# Recognition of a Parabacteroides sensory transduction regulator by a helical minibinder

The target is a sensory transduction regulator from Parabacteroides, and the sequence used here may represent a single domain of the protein.

Target sequence: MCYIMKTIQLTINEALQNAGFRFVHDQESEVFYFTMQEGNVEYTMMLGYDEEQSLIRCFSRIPVNVPEHKVIDILTAINIFNSKELFGTMFLNEERNTLFVRTYANVDDGAINEAVIWGLIQPCMQMMKNYYVPIMKIIYSEMIISN

Starting binder, 68 residues: SSEEEKEAAKQARKNLKAIKKEFKKLVKLEEKLESSELKDEVDEALADLAYVAQKLVDFLEAYEKSQQ

Backbone model:
Amino acid sequence: MCYIMKTIQLTINEALQNAGFRFVHDQESEVFYFTMQEGNVEYTMMLGYDEEQSLIRCFSRIPVNVPEHKVIDILTAINIFNSKELFGTMFLNEERNTLFVRTYANVDDGAINEAVIWGLIQPCMQMMKNYYVPIMKIIYSEMIISN
Amino acid sequence: SSEEEKEAAKQARKNLKAIKKEFKKLVKLEEKLESSELKDEVDEALADLAYVAQKLVDFLEAYEKSQQ
Repeated sequence: MCYIMKTIQLTINEALQNAGFRFVHDQESEVFYFTMQEGNVEYTMMLGYDEEQSLIRCFSRIPVNVPEHKVIDILTAINIFNSKELFGTMFLNEERNTLFVRTYANVDDGAINEAVIWGLIQPCMQMMKNYYVPIMKIIYSEMIISN
Repeated sequence: SSEEEKEAAKQARKNLKAIKKEFKKLVKLEEKLESSELKDEVDEALADLAYVAQKLVDFLEAYEKSQQ
């Protein structure tokens, strides 16, 4: 009798289908794209996987453009926010104009199931909900927190 | 058309300025409130304004790229 272990991508696909999400699976980049909504705000969600490294990551882009003169203020704020968070990290991209929230899990030995997927998504959404307004307060502020 | 797009961009810039102004006014209101329930209601409105503003920013960026 042969036991077939479920791949990470099959587990993500089934979790999203069972929850009734519409999603796009890009197999070349190894990412699932979908949206979630909190109030009137819609968040783009990305679940990236790596079958060989047994890794899953959830990303959400904060719907904001960070102007150059606010980068230091934003970095200072997200350092404080990150110090309070146990399961996720907020960061700027390399160009320092886009903010993300990221959560991740290691799923060695095929210990992947739907609960692991939602355990990545829910904290990512909670951080988005908690920090969107504080970030926009900084961006729309006329004062610059700088040296 | 190009003329319709130019007029839409002009209107979007005016609306963006107005939304940012309203956002700042609501921040000041939120700071004065004592009730956590009322603060939460204002914070939801702040999130809505920020999101609409971001849609206008995205539109304007696309328009400006189309002009290059």

The site comprises a target helix bearing Tyr132, Val133, Met136, Lys137 and Tyr140, a stretch from Asn40 into a strand at Val41 and Glu42, a loop from Pro63 to Asn65, and the C-terminal tail. The binder presents two helices to this surface. All structures and binding effects described here are inferred by computation, not observed in experiments. Each round mutates the running best, initially the starting binder, and is compared with it.

## Round 1: Leu46Ile

With Leu46Ile, in the binder's second helix, the design is predicted to bind more weakly. Both side chains touch the target's Val133, but farther along the helix the binder's Gln54 loses its hold on target Pro63 and Asn65. New hydrogen bonds, from Gln54 to target Tyr140 and from binder Asp58 to Asn65, apparently do not compensate. Isoleucine branches closer to the backbone and may shift how the helix sits.

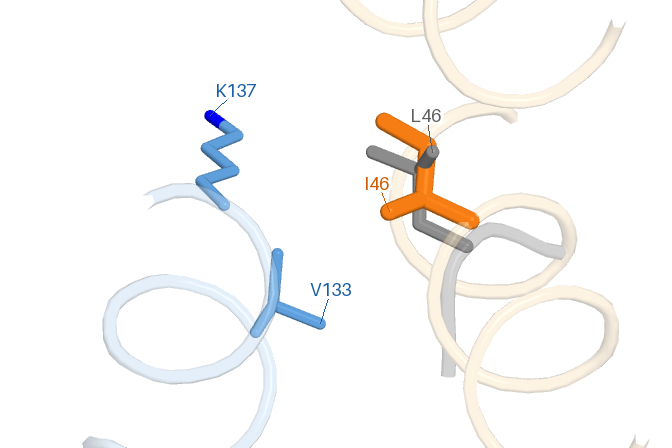
Leu46Ile near target Val133 and Lys137, with the old side chain in gray, the new one in orange and target residues in blue. Here and below, any dashes link polar atoms that lie close in one sampled model; only those that persist from model to model count as bonds in the text.

## Round 2: Asp48Leu, Ala53Trp and Gln54Leu

When Asp48Leu, Ala53Trp and Gln54Leu enter the second helix together, the modelled interface deteriorates sharply, and the binder cannot be placed reliably. Asp48 and Gln54 originally hydrogen-bond to the target's Asn40 and Asn65, respectively, which leucine side chains cannot do. Tryptophan adds bulk where Ala53 only grazes target Tyr140. Any of these changes could contribute.

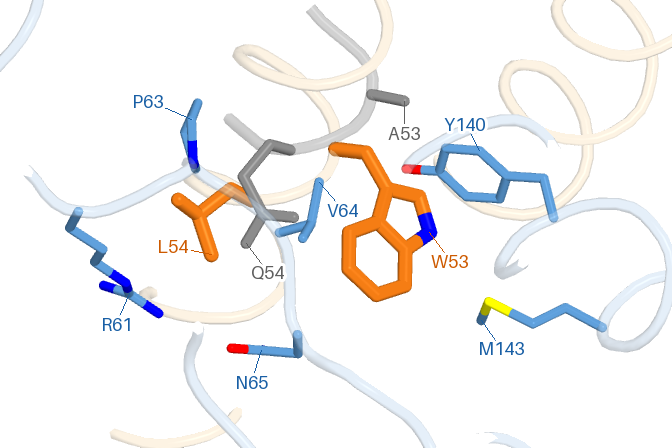
Gln54Leu and Ala53Trp, with target residues including Pro63, Val64, Asn65 and Tyr140.

## Round 3: Gln54Leu

Gln54Leu alone makes the modelled interaction weaker. Leucine still lies against the target's Pro63 and Val64 but gives up the hydrogen bonds to the backbone and side chain of Asn65. Although binder Tyr51 gains a hydrogen bond to the backbone of target Glu42, the result suggests that this loop needs a polar partner.

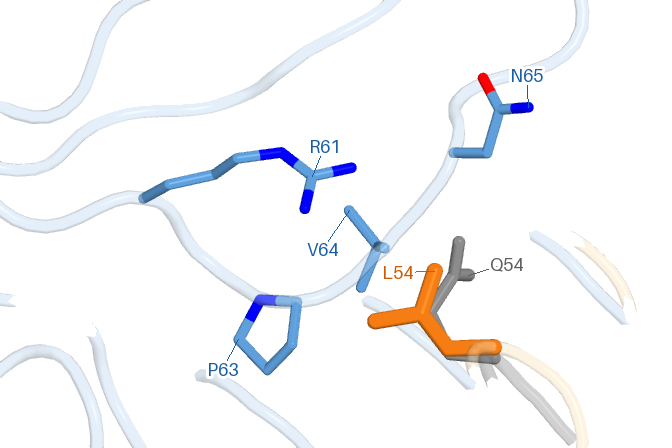
Gln54Leu beside target Arg61, Pro63, Val64 and Asn65.

## Round 4: Lys24Tyr

Lys24Tyr, in the first helix, leaves predicted binding about the same. The lysine's salt bridge to target Glu142 disappears, tyrosine finds no lasting partner, and binder Gln54 loses a hydrogen bond to target Asn65. The salt bridge seems dispensable, perhaps because water competes for both charges. The starting binder remains the running best.

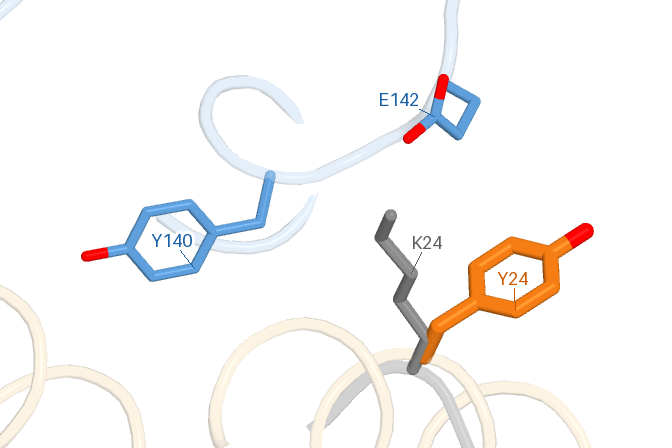
Lys24Tyr near target Tyr140 and Glu142.

## Round 5: Tyr51Arg

The Tyr51Arg variant is predicted to bind much more weakly. In the second helix, the tyrosine rests against the target's Val41, Glu42 and Pro63 and makes a backbone hydrogen bond with Tyr132. Arginine keeps that bond and touches Val41 and Tyr132, but loses Glu42 and Pro63. A flexible, charged chain is probably a poor substitute for a ring spanning strand and loop.

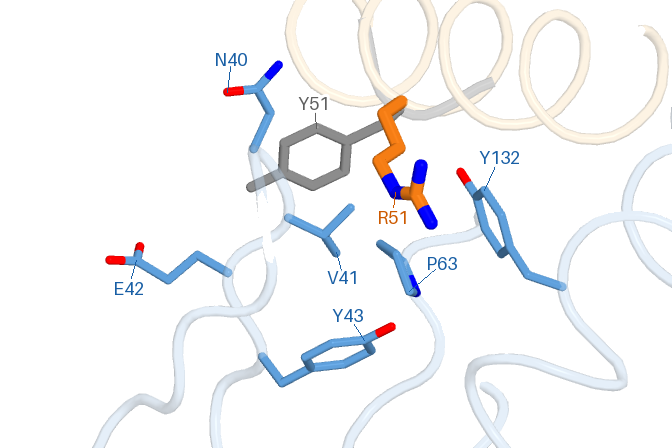
Tyr51Arg among target residues including Val41, Glu42, Pro63 and Tyr132.

## Round 6: Tyr51Glu

With Tyr51Glu, the modelled interface deteriorates severely, and no trustworthy binding arrangement emerges. Glutamate lacks the ring that covers target Val41 and Pro63, and would bring negative charge near Glu42. Since both charges fare badly here, the missing aromatic surface is the likelier common cause.

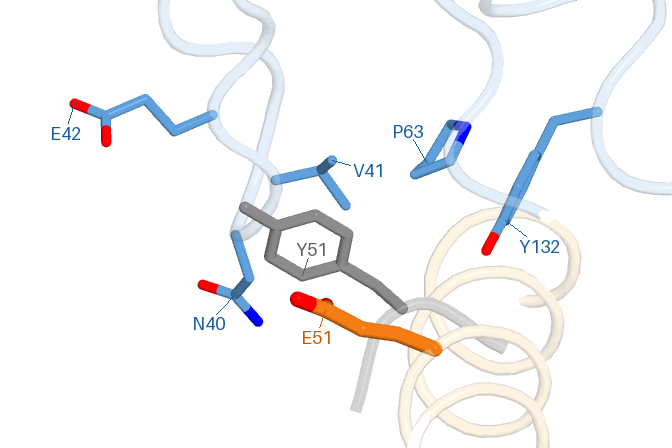
Tyr51Glu with target Asn40, Val41, Glu42, Pro63 and Tyr132.

## Round 7: Phe23Tyr

Phe23Tyr makes the modelled interaction far weaker, leaving the binder's position uncertain. From the first helix, Phe23 nestles against the target's Met136, Lys137 and Tyr140. Tyrosine adds only a hydroxyl, but that group needs room and a hydrogen-bonding partner, and this largely nonpolar patch may offer neither.

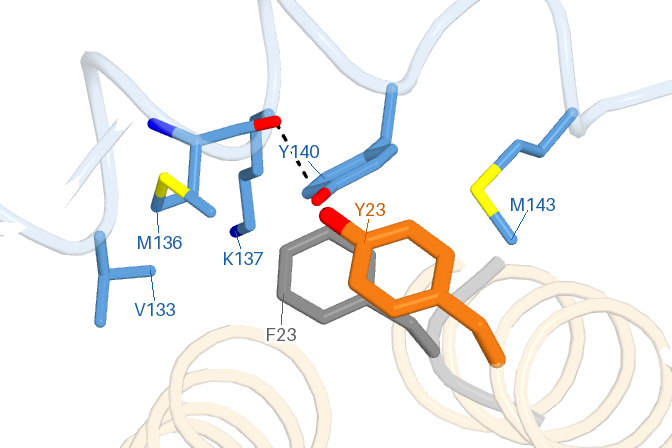
Phe23Tyr with target residues including Met136, Lys137 and Tyr140.

## Round 8: Lys24Arg

The Lys24Arg variant is predicted to bind more tightly. Arginine retains the salt bridge to target Glu142, also lies against that residue, and hydrogen-bonds to the backbone of Tyr140. Its broad guanidinium group can engage several acceptors at once, so the gain plausibly comes from contacts beyond the simple charge pair. This variant becomes the running best.

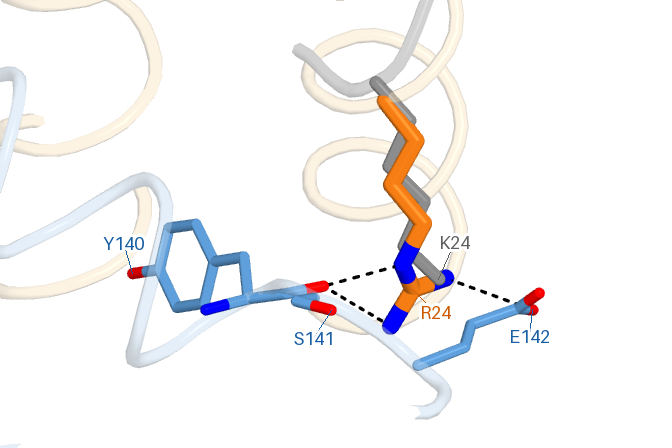
Lys24Arg beside target Tyr140, Ser141 and Glu142.

## Round 9: Ser35Asp

After Ser35Asp, the modelled interaction is essentially unchanged. The position lies in a binder loop, where neither serine nor aspartate makes persistent contact with the target, so the added charge has no evident partner. The mutation is not kept.

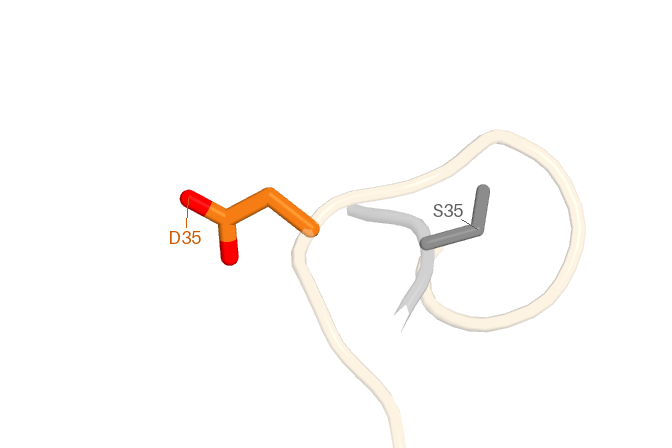
Ser35Asp, with the old binder laid onto the new pose and no target residue close enough to draw.

## Round 10: Ala50Ile

Ala50Ile gives a design predicted to bind far more weakly, with no dependable placement on the target. The methyl group of Ala50, in the second helix, fits against target Tyr132 and Met136. Isoleucine suits their nonpolar character, but its bulk probably holds the helices apart.

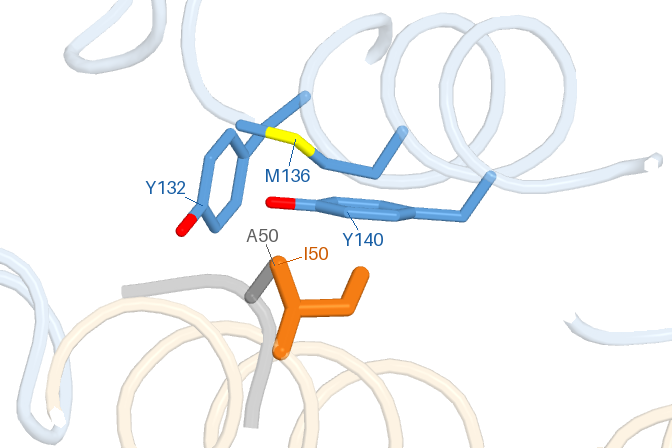
Ala50Ile facing target Tyr132, Met136 and Tyr140.

## Round 11: Lys20Arg, Ala50Gly and Gln54Asp

Together, Lys20Arg, Ala50Gly and Gln54Asp leave predicted binding roughly level. In the first helix, Arg20 touches target Tyr140 as lysine does. Gly50 only brushes the target helix, while Asp54 preserves glutamine's contacts with target Pro63, Val64 and Asn65.

Elsewhere, binder Phe23 reaches target Ser141 and binder Asp58 hydrogen-bonds to Asn65, but Arg24 loses its contacts with target Tyr140 and Glu142. Gains and losses may cancel, and the running best still carries only Lys24Arg.

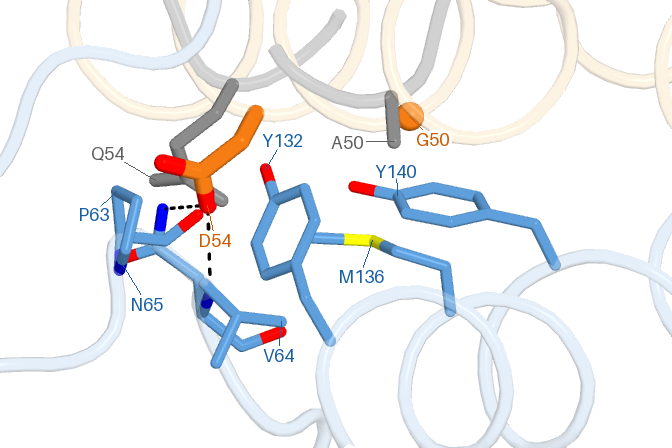
Gln54Asp and Ala50Gly, with target residues including Val64, Asn65, Tyr132 and Met136.

## Round 12: Phe23Trp

Under Phe23Trp, the modelled interface deteriorates greatly, and the complex has no credible geometry. The larger indole may not fit the space that phenylalanine occupies against target Met136, Lys137 and Tyr140. Taken with the tyrosine result, this suggests that aromatic character alone is insufficient.

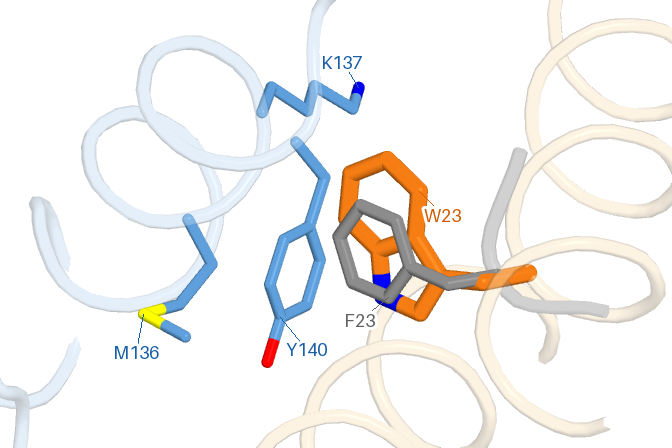
Phe23Trp against target Met136, Lys137 and Tyr140.

## Round 13: Leu46Asp

The modelled interaction gets much weaker with Leu46Asp, and the binder's location becomes doubtful. A short, charged side chain replaces the leucine that covers target Val133. Shielding a carboxylate from water against hydrocarbon is costly, which may explain why aspartate does more harm than isoleucine.

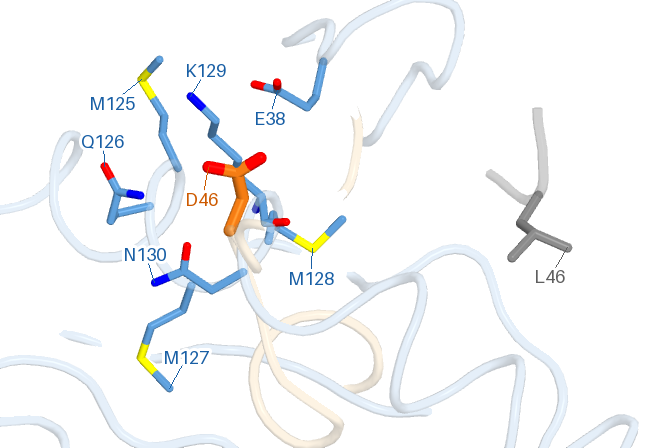
Leu46Asp, with the variant laid onto the earlier design's pose and target Glu38 and Met125 through Asn130 drawn.

## Round 14: Ala50Met

With Ala50Met, the design is predicted to bind much more weakly, and no convincing complex forms in the model. Methionine is flexible and unbranched, yet it fares as badly as isoleucine opposite target Tyr132 and Met136. Size therefore seems to be the limitation where alanine fits.

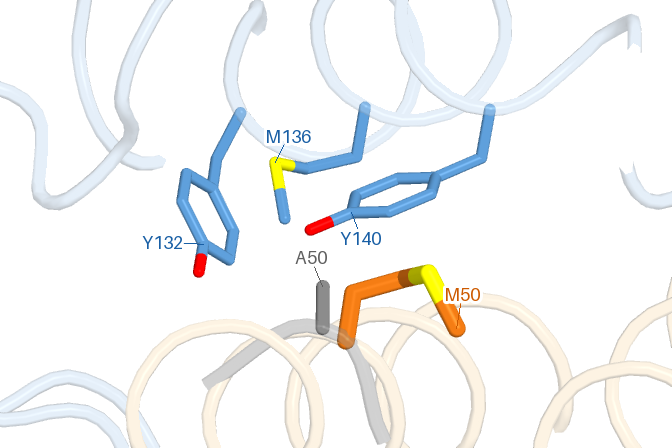
Ala50Met facing target Tyr132, Met136 and Tyr140.

## Round 15: Lys20Leu, Ala50Gly and Gln54Asp

Combining Lys20Leu, Ala50Gly and Gln54Asp makes the modelled interaction stronger. Where lysine touches only target Tyr140, Leu20 also meets Met143 and Ile145 in the tail. Binder Leu16 and Lys17 join it against Ile145, and Phe23 reaches target Ser141, although Arg24 loses its contacts with Tyr140 and Glu142. Gly50 makes only glancing contact. Asp54 keeps target Val64 and the hydrogen bonds to Asn65, leaves Pro63, and both touches and hydrogen-bonds to Tyr140.

This design differs from that of round 11 only at position 20, pointing to leucine's nonpolar contacts as the advantage. The separate effects of Gly50 and Asp54 remain unresolved. All three mutations join Arg24 in the running best.

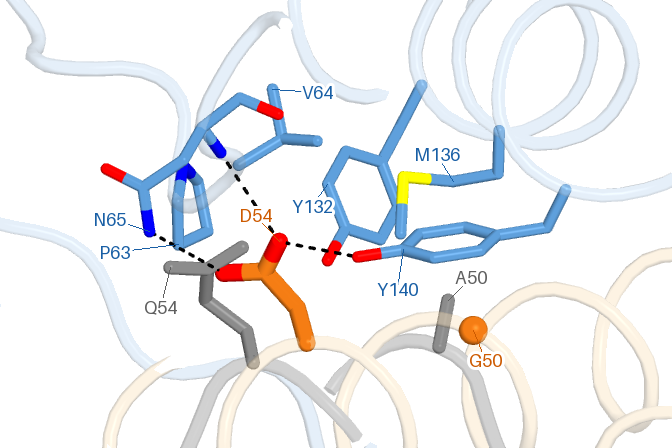
Gln54Asp and Ala50Gly beside target Pro63, Val64, Asn65, Tyr132, Met136 and Tyr140.

## Round 16: Ala47Val

Ala47Val causes the modelled interface to deteriorate markedly. In the second helix, valine keeps alanine's contact with target Tyr132 and adds Met136, while binder Ala53 and Val57 reach target Tyr140 and Asn65, respectively. However, binder Phe23 parts from Ser141, Leu46 from Val133, and Tyr51 no longer rests on Glu42. The extra bulk may tilt the binder out of its close fit.

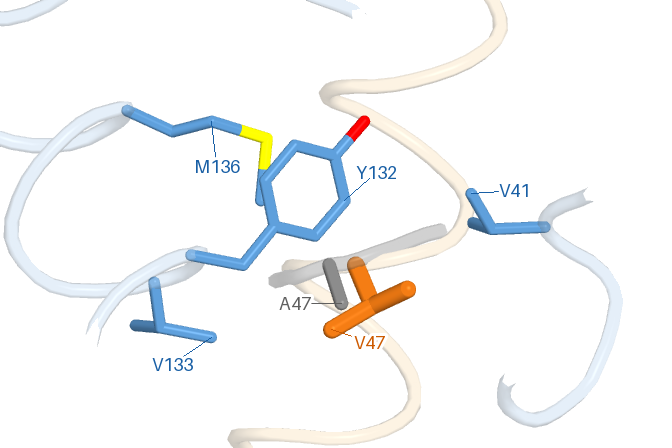
Ala47Val near target Val41, Tyr132, Val133 and Met136.

## Round 17: Lys17Arg

Predicted binding holds about steady with Lys17Arg, in the first helix. Arginine stays against target Ile145 and hydrogen-bonds to Asn147, while binder Asp54 loses a hydrogen bond to target Asn65. A bond to the presumably mobile end of the chain may be worth little, and Lys17 is retained.

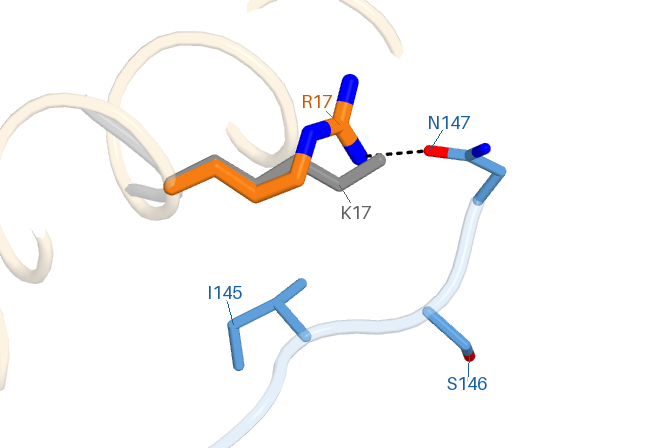
Lys17Arg alongside target Ile145, Ser146 and Asn147.

## Round 18: Asp58Ser

With Asp58Ser, in the second helix, the design is predicted to bind more tightly. Both residues hydrogen-bond to target Asn65, so the contacts do not explain the difference. Serine may supply the bond without placing another negative charge one turn from binder Asp54. The mutation enters the running best.

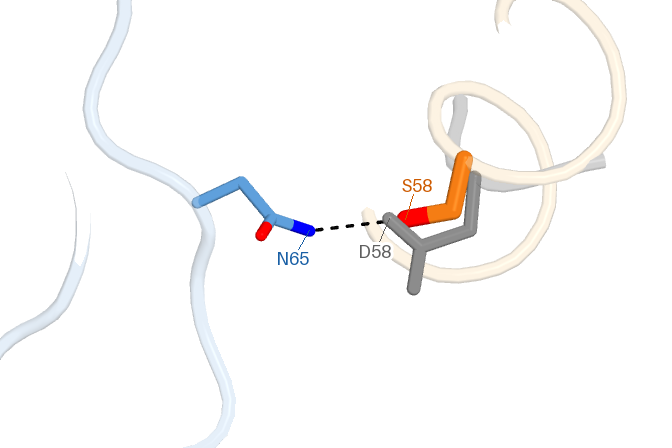
Asp58Ser beside target Asn65.

## Round 19: Leu20Lys

Leu20Lys, which restores the starting residue, makes the modelled interaction weaker. Lysine keeps target Tyr140 but loses Met143 and Ile145. Binder Leu16 and Lys17 also release Ile145, and Lys17 gives up a hydrogen bond to target Asn147. New contacts from binder Ala53 to Tyr140 and Val57 to Asn65 do not make up the difference. This isolated reversal supports the inference that leucine gathers the target's tail against the binder, and Leu20 stays.

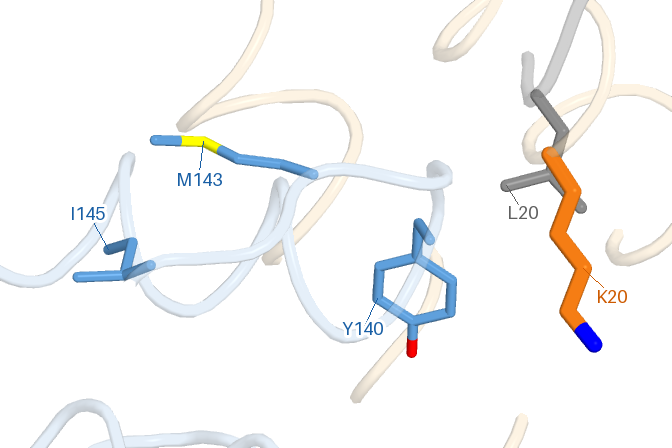
Leu20Lys with target Tyr140, Met143 and Ile145.

## The resulting design

The best design overall is that of round 18, carrying Lys20Leu, Lys24Arg, Ala50Gly, Gln54Asp and Asp58Ser. It is predicted to bind much more tightly than the starting binder, and its interface is modelled with confidence.

Final sequence: SSEEEKEAAKQARKNLKAILKEFRKLVKLEEKLESSELKDEVDEALADLGYVADKLVSFLEAYEKSQQ

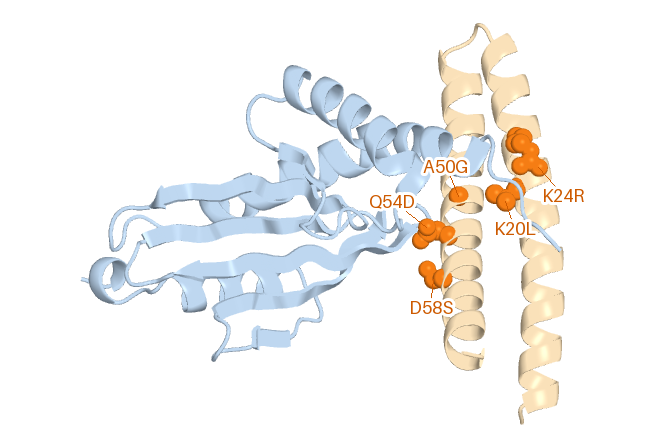
The final complex, with the target in pale blue, the binder in pale orange and side chains that differ from the start as orange spheres.

## What the target asks of a binder

On the binder's first helix, the predictions favor phenylalanine at position 23 against target Met136, Lys137 and Tyr140. They prefer leucine to lysine or arginine at position 20, where it joins binder Arg13, Leu16 and Lys17 around target Ile145. Arginine is favored at position 24, although in the final model it touches target Ser141 and hydrogen-bonds to the Met143 backbone instead of pairing with Glu142. Binder Val27 and Glu30 flank target Lys137, the latter through a salt bridge, but neither is varied here.

On the second helix, the predictions favor Leu46 over target Val133 and the ring of Tyr51 across Val41, Glu42 and Pro63. Residues facing target Tyr132 should stay small, with alanine at 47 and alanine or glycine at 50. Polar groups suit the target's asparagines: Asp48 meets Asn40, while glutamine or aspartate at 54 and serine at 58 meet Asn65.

The predictions argue against bulk at 47 or 50, a larger or hydroxylated ring at 23, charge at 46 or 51, isoleucine at 46, and leucine at 54.